A binder at this site has to cover greasy methionine, phenylalanine and tryptophan side chains while satisfying the acidic groups scattered among them, which are costly to take out of water without a polar partner. The target is a bacterial protein containing a HicB-like antitoxin domain, and the binder is an antibody Fv. All structures and binding effects described here are predicted by a model, so experiments could show something different.

Target sequence: MKYAYPAIFTPIEDGMFDVKVPDLPGCRTFGTNLADAVFMAEDAASMWLWDAENKKEPIPAATEVPQVESPQFVSIVAADTDEYRRRNDSRAVKKTLTLPSWLNARAEQAGVNFSQVLQEALKERLGVQ

Starting design: VH: QVQLQQPGAELVKPGASVKLSCKASGYTPPFRTAHWVKQRPGRGLEWIGRIHTSRDITKYNEKFKSKATLTVDKPSSTAYMQLSSLTSEDSAVYYCARDKFPGNNFMTYWGQGTTLTVSS VL: QAVVTQESALTTSPGETVTLTCRSSTGAVKTSNYANWVQEKPDHLFTGLIGGTDDRFPGVPARFSGSLIGDKAALTITGAQTEDEAIYFCALLIRPEWVFGGGTKLTVL

The predicted pose of the binder on its target:
Amino acid sequence: MKYAYPAIFTPIEDGMFDVKVPDLPGCRTFGTNLADAVFMAEDAASMWLWDAENKKEPIPAATEVPQVESPQFVSIVAADTDEYRRRNDSRAVKKTLTLPSWLNARAEQAGVNFSQVLQEALKERLGVQ
Amino acid sequence: QVQLQQPGAELVKPGASVKLSCKASGYTPPFRTAHWVKQRPGRGLEWIGRIHTSRDITKYNEKFKSKATLTVDKPSSTAYMQLSSLTSEDSAVYYCARDKFPGNNFMTYWGQGTTLTVSS
Amino acid sequence: QAVVTQESALTTSPGETVTLTCRSSTGAVKTSNYANWVQEKPDHLFTGLIGGTDDRFPGVPARFSGSLIGDKAALTITGAQTEDEAIYFCALLIRPEWVFGGGTKLTVL
């Protein structure tokens, strides 16, 4: 799933940034520079949302962009739980499937890797990768 | 409840390598940041390094850069630290610690430690 | 190499307020040092208390608070209890590394 939330960036000493995502309770991180802070915020938000999806908890709606005073600023943080799973959850899951016997015979004769073909087909259908 | 499980003790010979484990259990999400810390009697705590799983980035204390290698096995939710070319100076208790969910890179939750003894 | 310095020992009484400090050899402790406080109890039992200067971790009693006082990080225990007798370490992010202090042994009599 793809999401977007407003995030509050606070510049702090040594070129570092503290980042808070108000709509995701407890979602706070930091980066050693702006680029690092953006990456760390995307990663933290994706992890937060991945956990909520796994627990089947309600996903908070993105709310209005909060008002902040300089030197704080607000930017949109993108999050992607499918991408997060692909990077961080590589556990194999066993699935039992059925195929028409003629198709199975031809696939076996061709030396097809069923698991690999299935994964590629699912990725294409779901628009991931 | 986050629990970090470490083996209680390891006994190894000088010159060998050892791979210490730290398994997260009882709570998912996966590791985002894992820290490793060394404690010797009377010498306090030394931070060894940190691995950030999403970035595949490891930071080391310069003192340990050639001694320690940090990895994560994501399927098992297990962080590892390999220590190479062991000497008696490597005899210590080694802790893993992880950050608070969803991730602030702090040493929030600690394992019970593994006592490493390097003995000839 | 940066050095982080703590009081070696402090004594307090139940119900008293005590403050532990954490100083850096590199200068005043700042927000970017993201001070952490960790408690060690007997048998090597380590518990994180506070991170990012003042952010109390889940399950940590409200009597523990963190702050910056002058040029130091501080851990304040408001209304100390006998179970608070422990060794308290601070750790500072002194980029790119975390540096631990020597620890403060707190005695509660």

Binder residues are marked HC (heavy chain) or LC (light chain), and unmarked residues belong to the target. Numbering runs sequentially along each chain and follows no antibody scheme. At the start, the HC loops lie mainly against the target's helical surface around Asp43, Met47 and Trp48, while the LC loops meet Ile12, Met16 and Phe30. Each variant is compared with the baseline, the best design up to that point.

## HC position 102

Is binding gained or reduced with HC Pro102→Asn? Predicted binding is reduced, and the starting design remains the baseline. In CDR-H3, the proline ring rests against Gly26, Cys27 and Trp48. Asparagine gives up these contacts for a hydrogen bond to the Arg28 backbone, and the binder shifts, losing the bond from HC Ser54 to Asp43. A compact, nonpolar ring probably suits this spot better than a flexible amide.

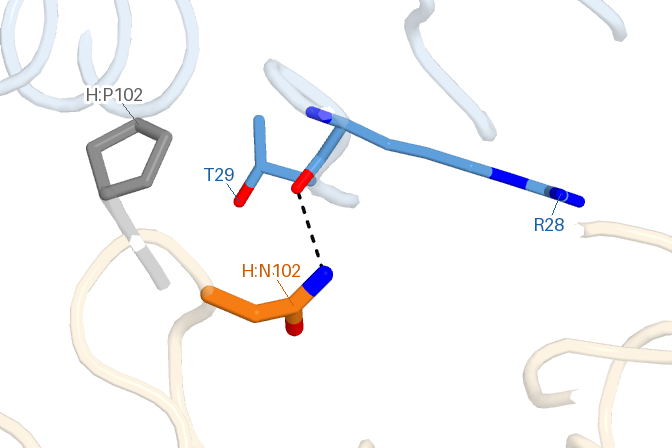
HC Pro102→Asn is shown near Arg28 and Thr29, with the old side chain in gray overlaid on the new pose, the new side chain in orange and target residues in blue. The close-ups each come from a single predicted structure, whose polar contacts are dashed; only those that persist from model to model count as bonds in the text.

## HC position 30

Would you expect HC Pro30→Ser to help this binder engage the target? No, it is expected to hinder engagement, so proline stays. This CDR-H1 proline lies against Trp50, whereas serine only grazes Met47. The binder also moves, and HC His52 and HC Ser54 lose contact with Met40 and Asp43, respectively. That wider rearrangement may matter more than the local loss at Trp50.

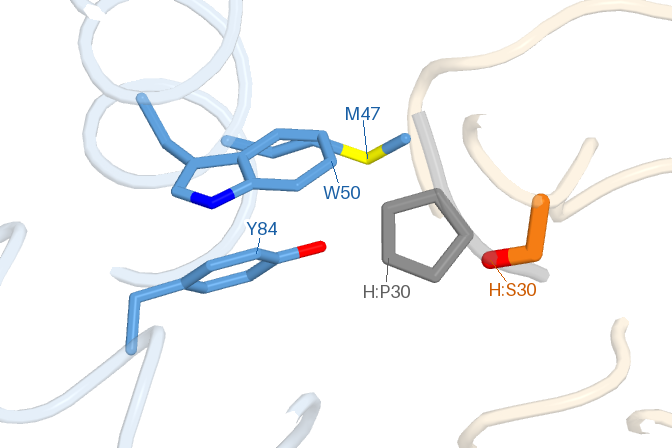
HC Pro30→Ser is shown with Met47, Trp50 and Tyr84.

## LC position 34

Is the interaction with the target likely to be reinforced by LC Tyr34→Phe? No, it is predicted to stay much as it is, and tyrosine is retained. Either ring at this CDR-L1 position contacts Ile12, Met16 and Phe30. Removing the hydroxyl removes a hydrogen bond to Asp18, which apparently contributes little on balance, perhaps because water can satisfy the carboxylate instead.

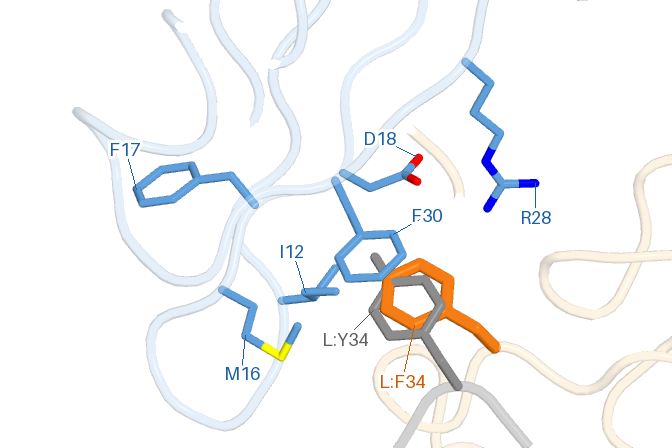
LC Tyr34→Phe is shown among target residues including Ile12, Met16, Asp18 and Phe30.

## HC position 27

Gain, loss or no change from HC Tyr27→His? Essentially no change is predicted, and the baseline stands. The CDR-H1 tyrosine only brushes Asp51, and histidine makes no lasting contact with the target, so there seems to be little at stake here.

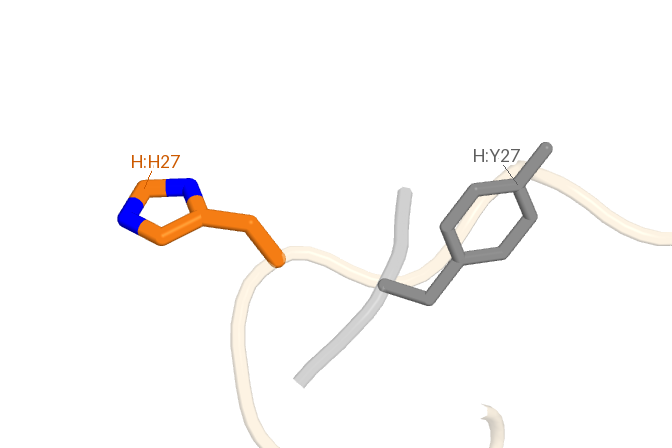
HC Tyr27→His is shown in an overlay, with no target residue near enough to draw.

## LC position 93

Is binding gained or reduced with LC Leu93→Phe? It is gained in the prediction, and this variant becomes the baseline. Leucine in CDR-L3 reaches only Phe30, while phenylalanine also meets Met16 and Thr32. The broad aromatic ring probably covers this largely nonpolar patch more completely. Nearby, LC Ser32 picks up contacts with Ile12 and Met16 as LC Thr31 eases away from Ile12.

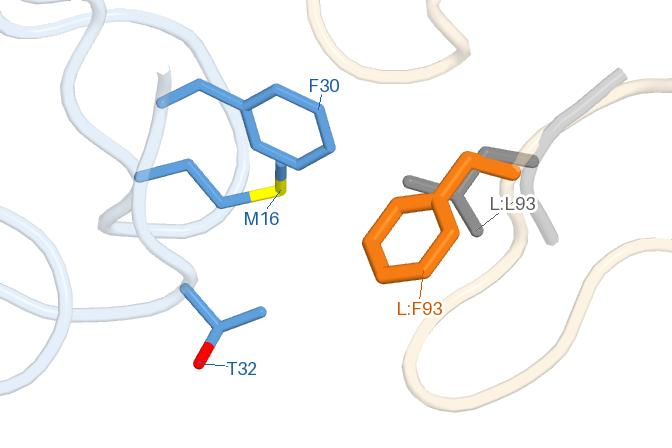
LC Leu93→Phe is shown with Met16, Phe30 and Thr32.

## HC position 30 with arginine

Would you expect HC Pro30→Arg to help the binder engage? No, modelled engagement seems unaffected, and the substitution is not kept. Arginine maintains the contact with Trp50 and adds a salt bridge to Asp51. The cost of dehydrating the charges and restraining a long side chain may cancel that attraction.

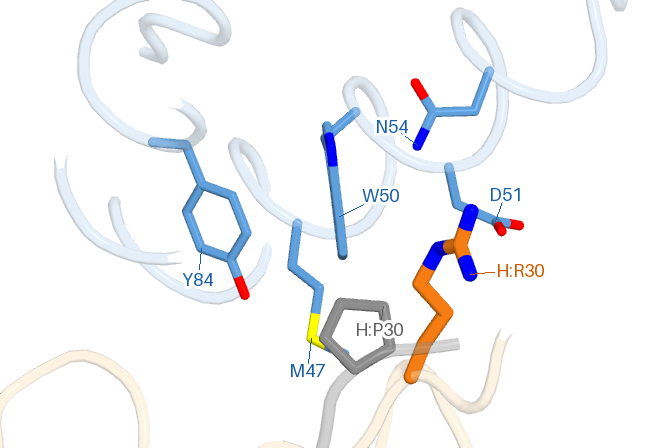
HC Pro30→Arg is shown near Met47, Trp50, Asp51, Asn54 and Tyr84.

## LC position 93 with proline

Is the interaction likely to be reinforced by LC Phe93→Pro? No, it is predicted to be severely undermined, so phenylalanine stays. The contacts with Met16, Phe30 and Thr32 disappear, and proline finds no stable replacement. The binder shifts as well, breaking HC hydrogen bonds to the Met40 backbone and to Asp43. Uncovering the patch is a likely cause, and proline's backbone constraints may also distort CDR-L3.

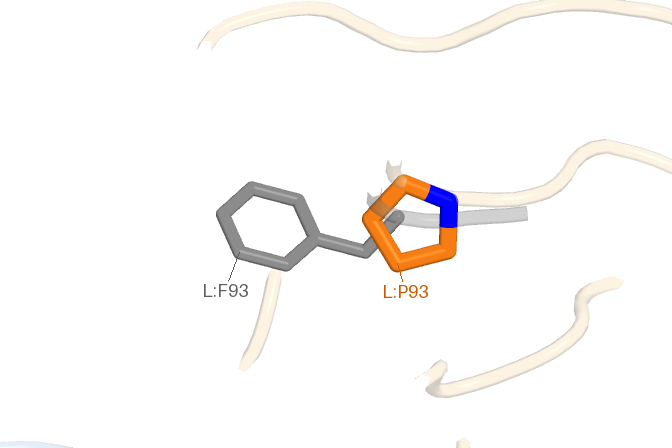
LC Phe93→Pro is shown with the old binder superimposed on the new pose.

## HC position 54

Gain, loss or no change from HC Ser54→Leu? A loss is predicted, and serine is kept. In CDR-H2, serine hydrogen-bonds to Asp43 and, through its backbone, to Asn88. Leucine makes neither bond and instead presses against Asp43 and Tyr84. Replacing a carboxylate's polar partner with hydrocarbon is probably a poor exchange, even with an aromatic ring nearby.

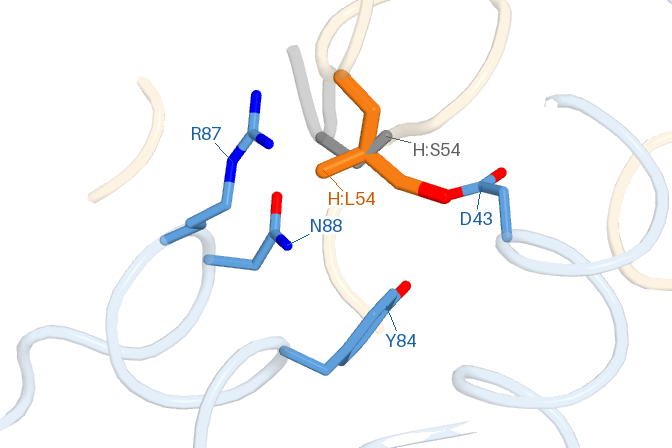
HC Ser54→Leu is shown with Asp43, Tyr84, Arg87 and Asn88.

## HC position 30 with glycine

Is binding gained or reduced with HC Pro30→Gly? Neither: computed binding is about the same, and proline remains. Glycine only skims Met47 and Trp50, which suggests that proline's close contact with Trp50 is dispensable. Serine's poorer result may therefore reflect the shift in pose that accompanies it, although serine is tested on an earlier baseline.

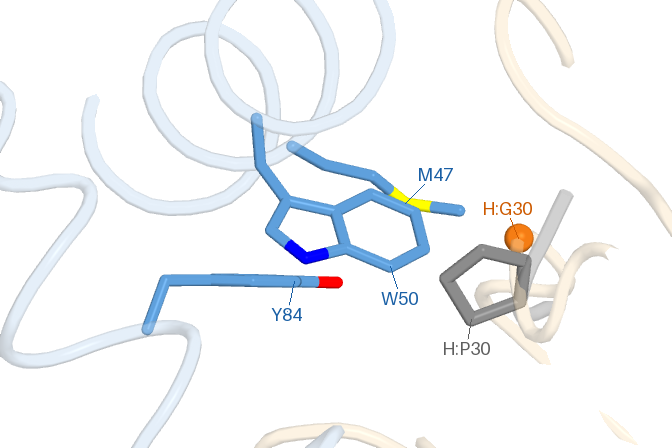
HC Pro30→Gly is shown with Met47, Trp50 and Tyr84.

## LC position 31

Would you expect LC Thr31→Leu to help engagement? No, the model suggests it should hinder it, so threonine stays. This CDR-L1 threonine has only glancing contacts with Ile12 and Glu13, and leucine has a similarly faint one with Glu13. These small differences do not explain the loss.

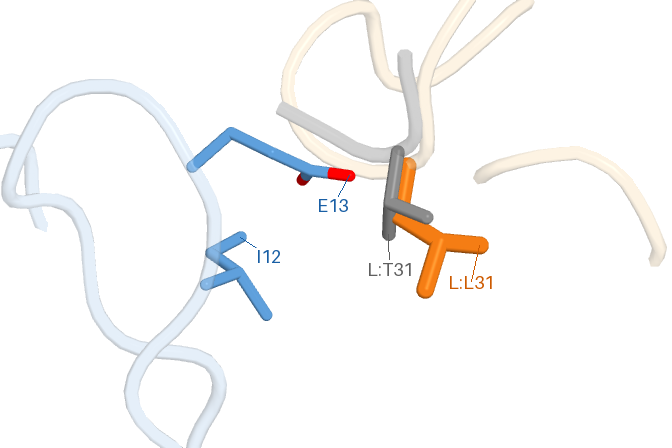
LC Thr31→Leu is shown beside Ile12 and Glu13.

## HC position 29

Is the interaction likely to be reinforced by HC Pro29→Arg? No, the prediction leaves it about as it is, and the baseline holds. In the baseline, this CDR-H1 proline lightly touches Met47, Trp50 and Asp51. Arginine forms a salt bridge with Asp51 but also approaches the positively charged Lys55, so attraction and repulsion may offset each other.

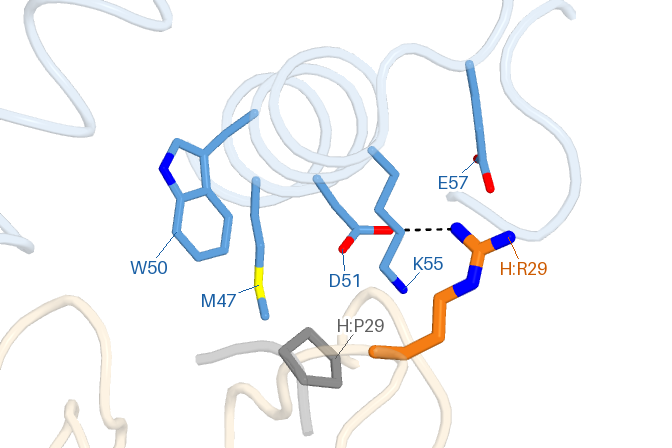
HC Pro29→Arg is shown with Met47, Trp50, Asp51, Lys55 and Glu57.

## HC position 53

Gain, loss or no change from HC Thr53→Ser? No appreciable change is computed, and threonine is retained. It just reaches Asn88 from CDR-H2, while serine has no persistent target contact. HC Arg32 also loses its hydrogen bond to the Met40 backbone, without an evident net cost.

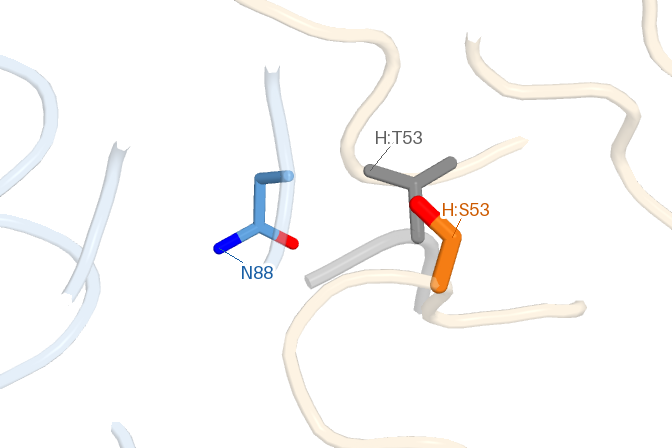
HC Thr53→Ser is shown near Asn88.

## HC position 29 with isoleucine

Is binding gained or reduced with HC Pro29→Ile? Modelled binding is reduced, so proline stays. Isoleucine replaces proline's faint contacts with firmer ones to Trp50 and Asp89, so closer contact alone is a poor guide here. Placing hydrocarbon beside an acid or altering the loop's shape could carry a cost, but the contacts do not settle the cause.

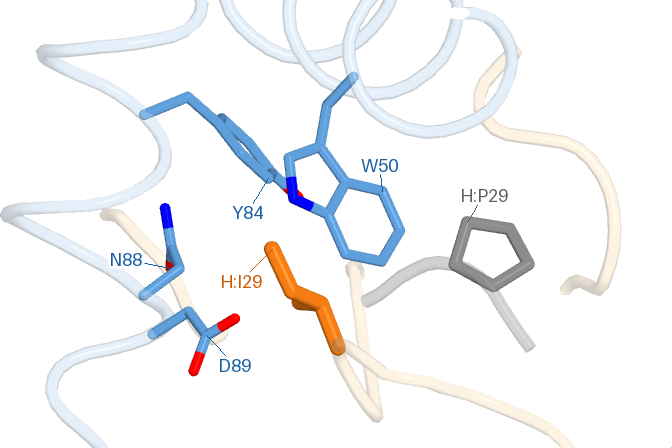
HC Pro29→Ile is shown in an overlay with Trp50, Tyr84, Asn88 and Asp89.

## LC position 96

Would you expect LC Pro96→Asn to help the binder engage? Yes, it is predicted to help, and it joins LC Phe93 in a new baseline. The CDR-L3 proline has no consistent contact with the target, whereas asparagine settles against Met16. Among other adjustments, LC Lys30 switches its salt bridge from Asp14 to Glu13, and LC Tyr34 fits more closely against Asp18. Removing proline may let the loop sit better, but that effect cannot be separated from the new contacts.

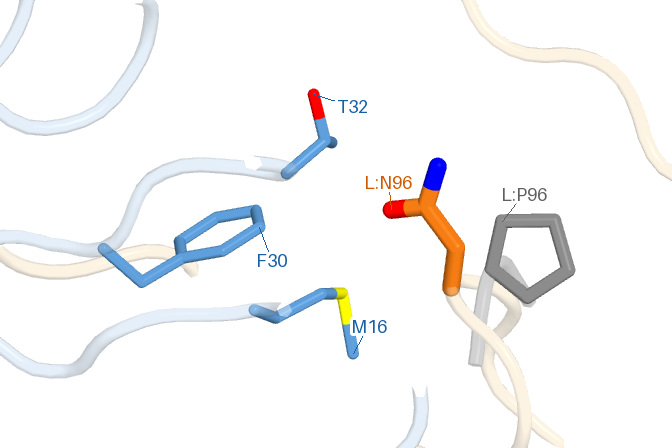
LC Pro96→Asn is shown in an overlay with Met16, Phe30 and Thr32.

## HC position 103

Is the interaction likely to be reinforced by HC Gly103→Asn? No, it is expected to remain about the same, and glycine stays. This CDR-H3 glycine grazes Arg28, and asparagine only brushes Gly26 and Arg28. Neighboring HC Asn104 gains a hydrogen bond to Thr29, apparently with little net benefit.

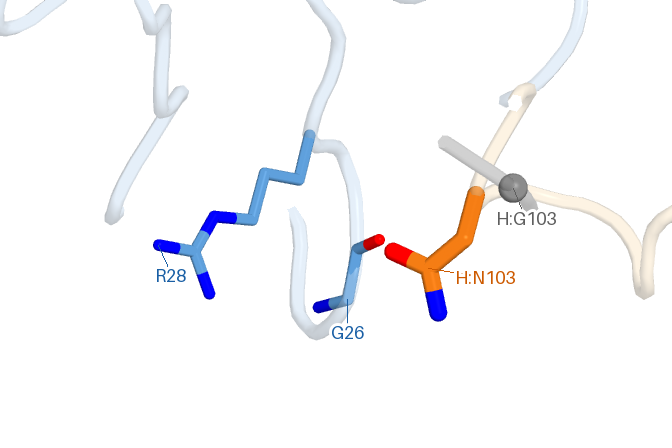
HC Gly103→Asn is shown with Gly26 and Arg28.

## LC position 95

Gain, loss or no change from LC Arg95→Lys? No real change is predicted, so arginine remains. Both side chains carry a positive charge in CDR-L3 and make only marginal contact with Asp14, which probably makes them interchangeable here.

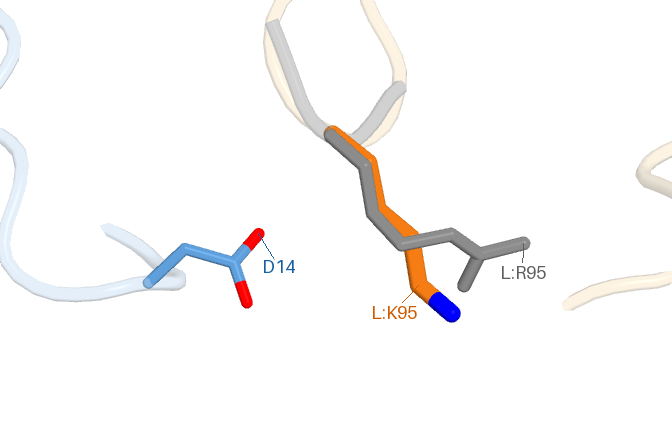
LC Arg95→Lys is shown near Asp14.

## What this target asks of a binder

The best design overall carries LC Leu93→Phe and LC Pro96→Asn. It is predicted to bind far better than the starting design, and its interface is modelled with confidence.

Final design: VH: QVQLQQPGAELVKPGASVKLSCKASGYTPPFRTAHWVKQRPGRGLEWIGRIHTSRDITKYNEKFKSKATLTVDKPSSTAYMQLSSLTSEDSAVYYCARDKFPGNNFMTYWGQGTTLTVSS VL: QAVVTQESALTTSPGETVTLTCRSSTGAVKTSNYANWVQEKPDHLFTGLIGGTDDRFPGVPARFSGSLIGDKAALTITGAQTEDEAIYFCALFIRNEWVFGGGTKLTVL

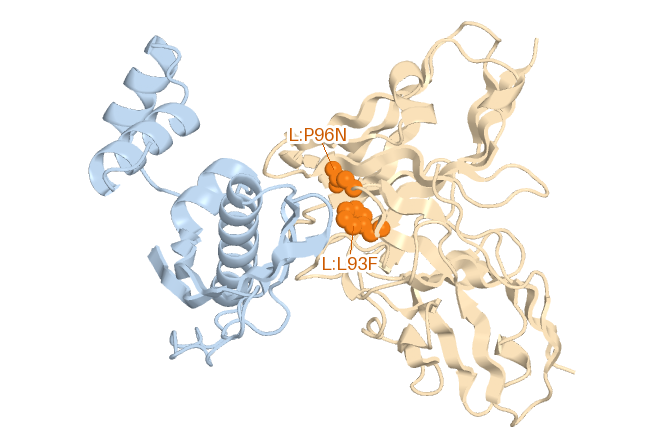
The whole final complex is shown with the target in pale blue, the binder in pale orange and the side chains that differ from the start as orange spheres.

The predictions favor fuller coverage of Met16 and Phe30 by CDR-L3, with an aromatic ring at LC position 93 and asparagine in place of proline at LC position 96. They also favor keeping the compact ring of HC Pro102 against Trp48 and a small hydrogen-bonding side chain at HC position 54 beside Asp43. HC Arg32 and HC Arg55 pair with Asp43 and Asp36, and HC Phe101 covers Met47 and Trp48, although no variant tests these binder residues.

The substitutions to avoid, according to the predictions, are proline at LC position 93 above all, then asparagine at HC 102, leucine at HC 54 or LC 31, isoleucine at HC 29 and serine at HC 30. Extra salt bridges from CDR-H1 to Asp51 bring no clear predicted benefit. The favored binder covers the nonpolar patches closely while keeping polar partners around Asp43.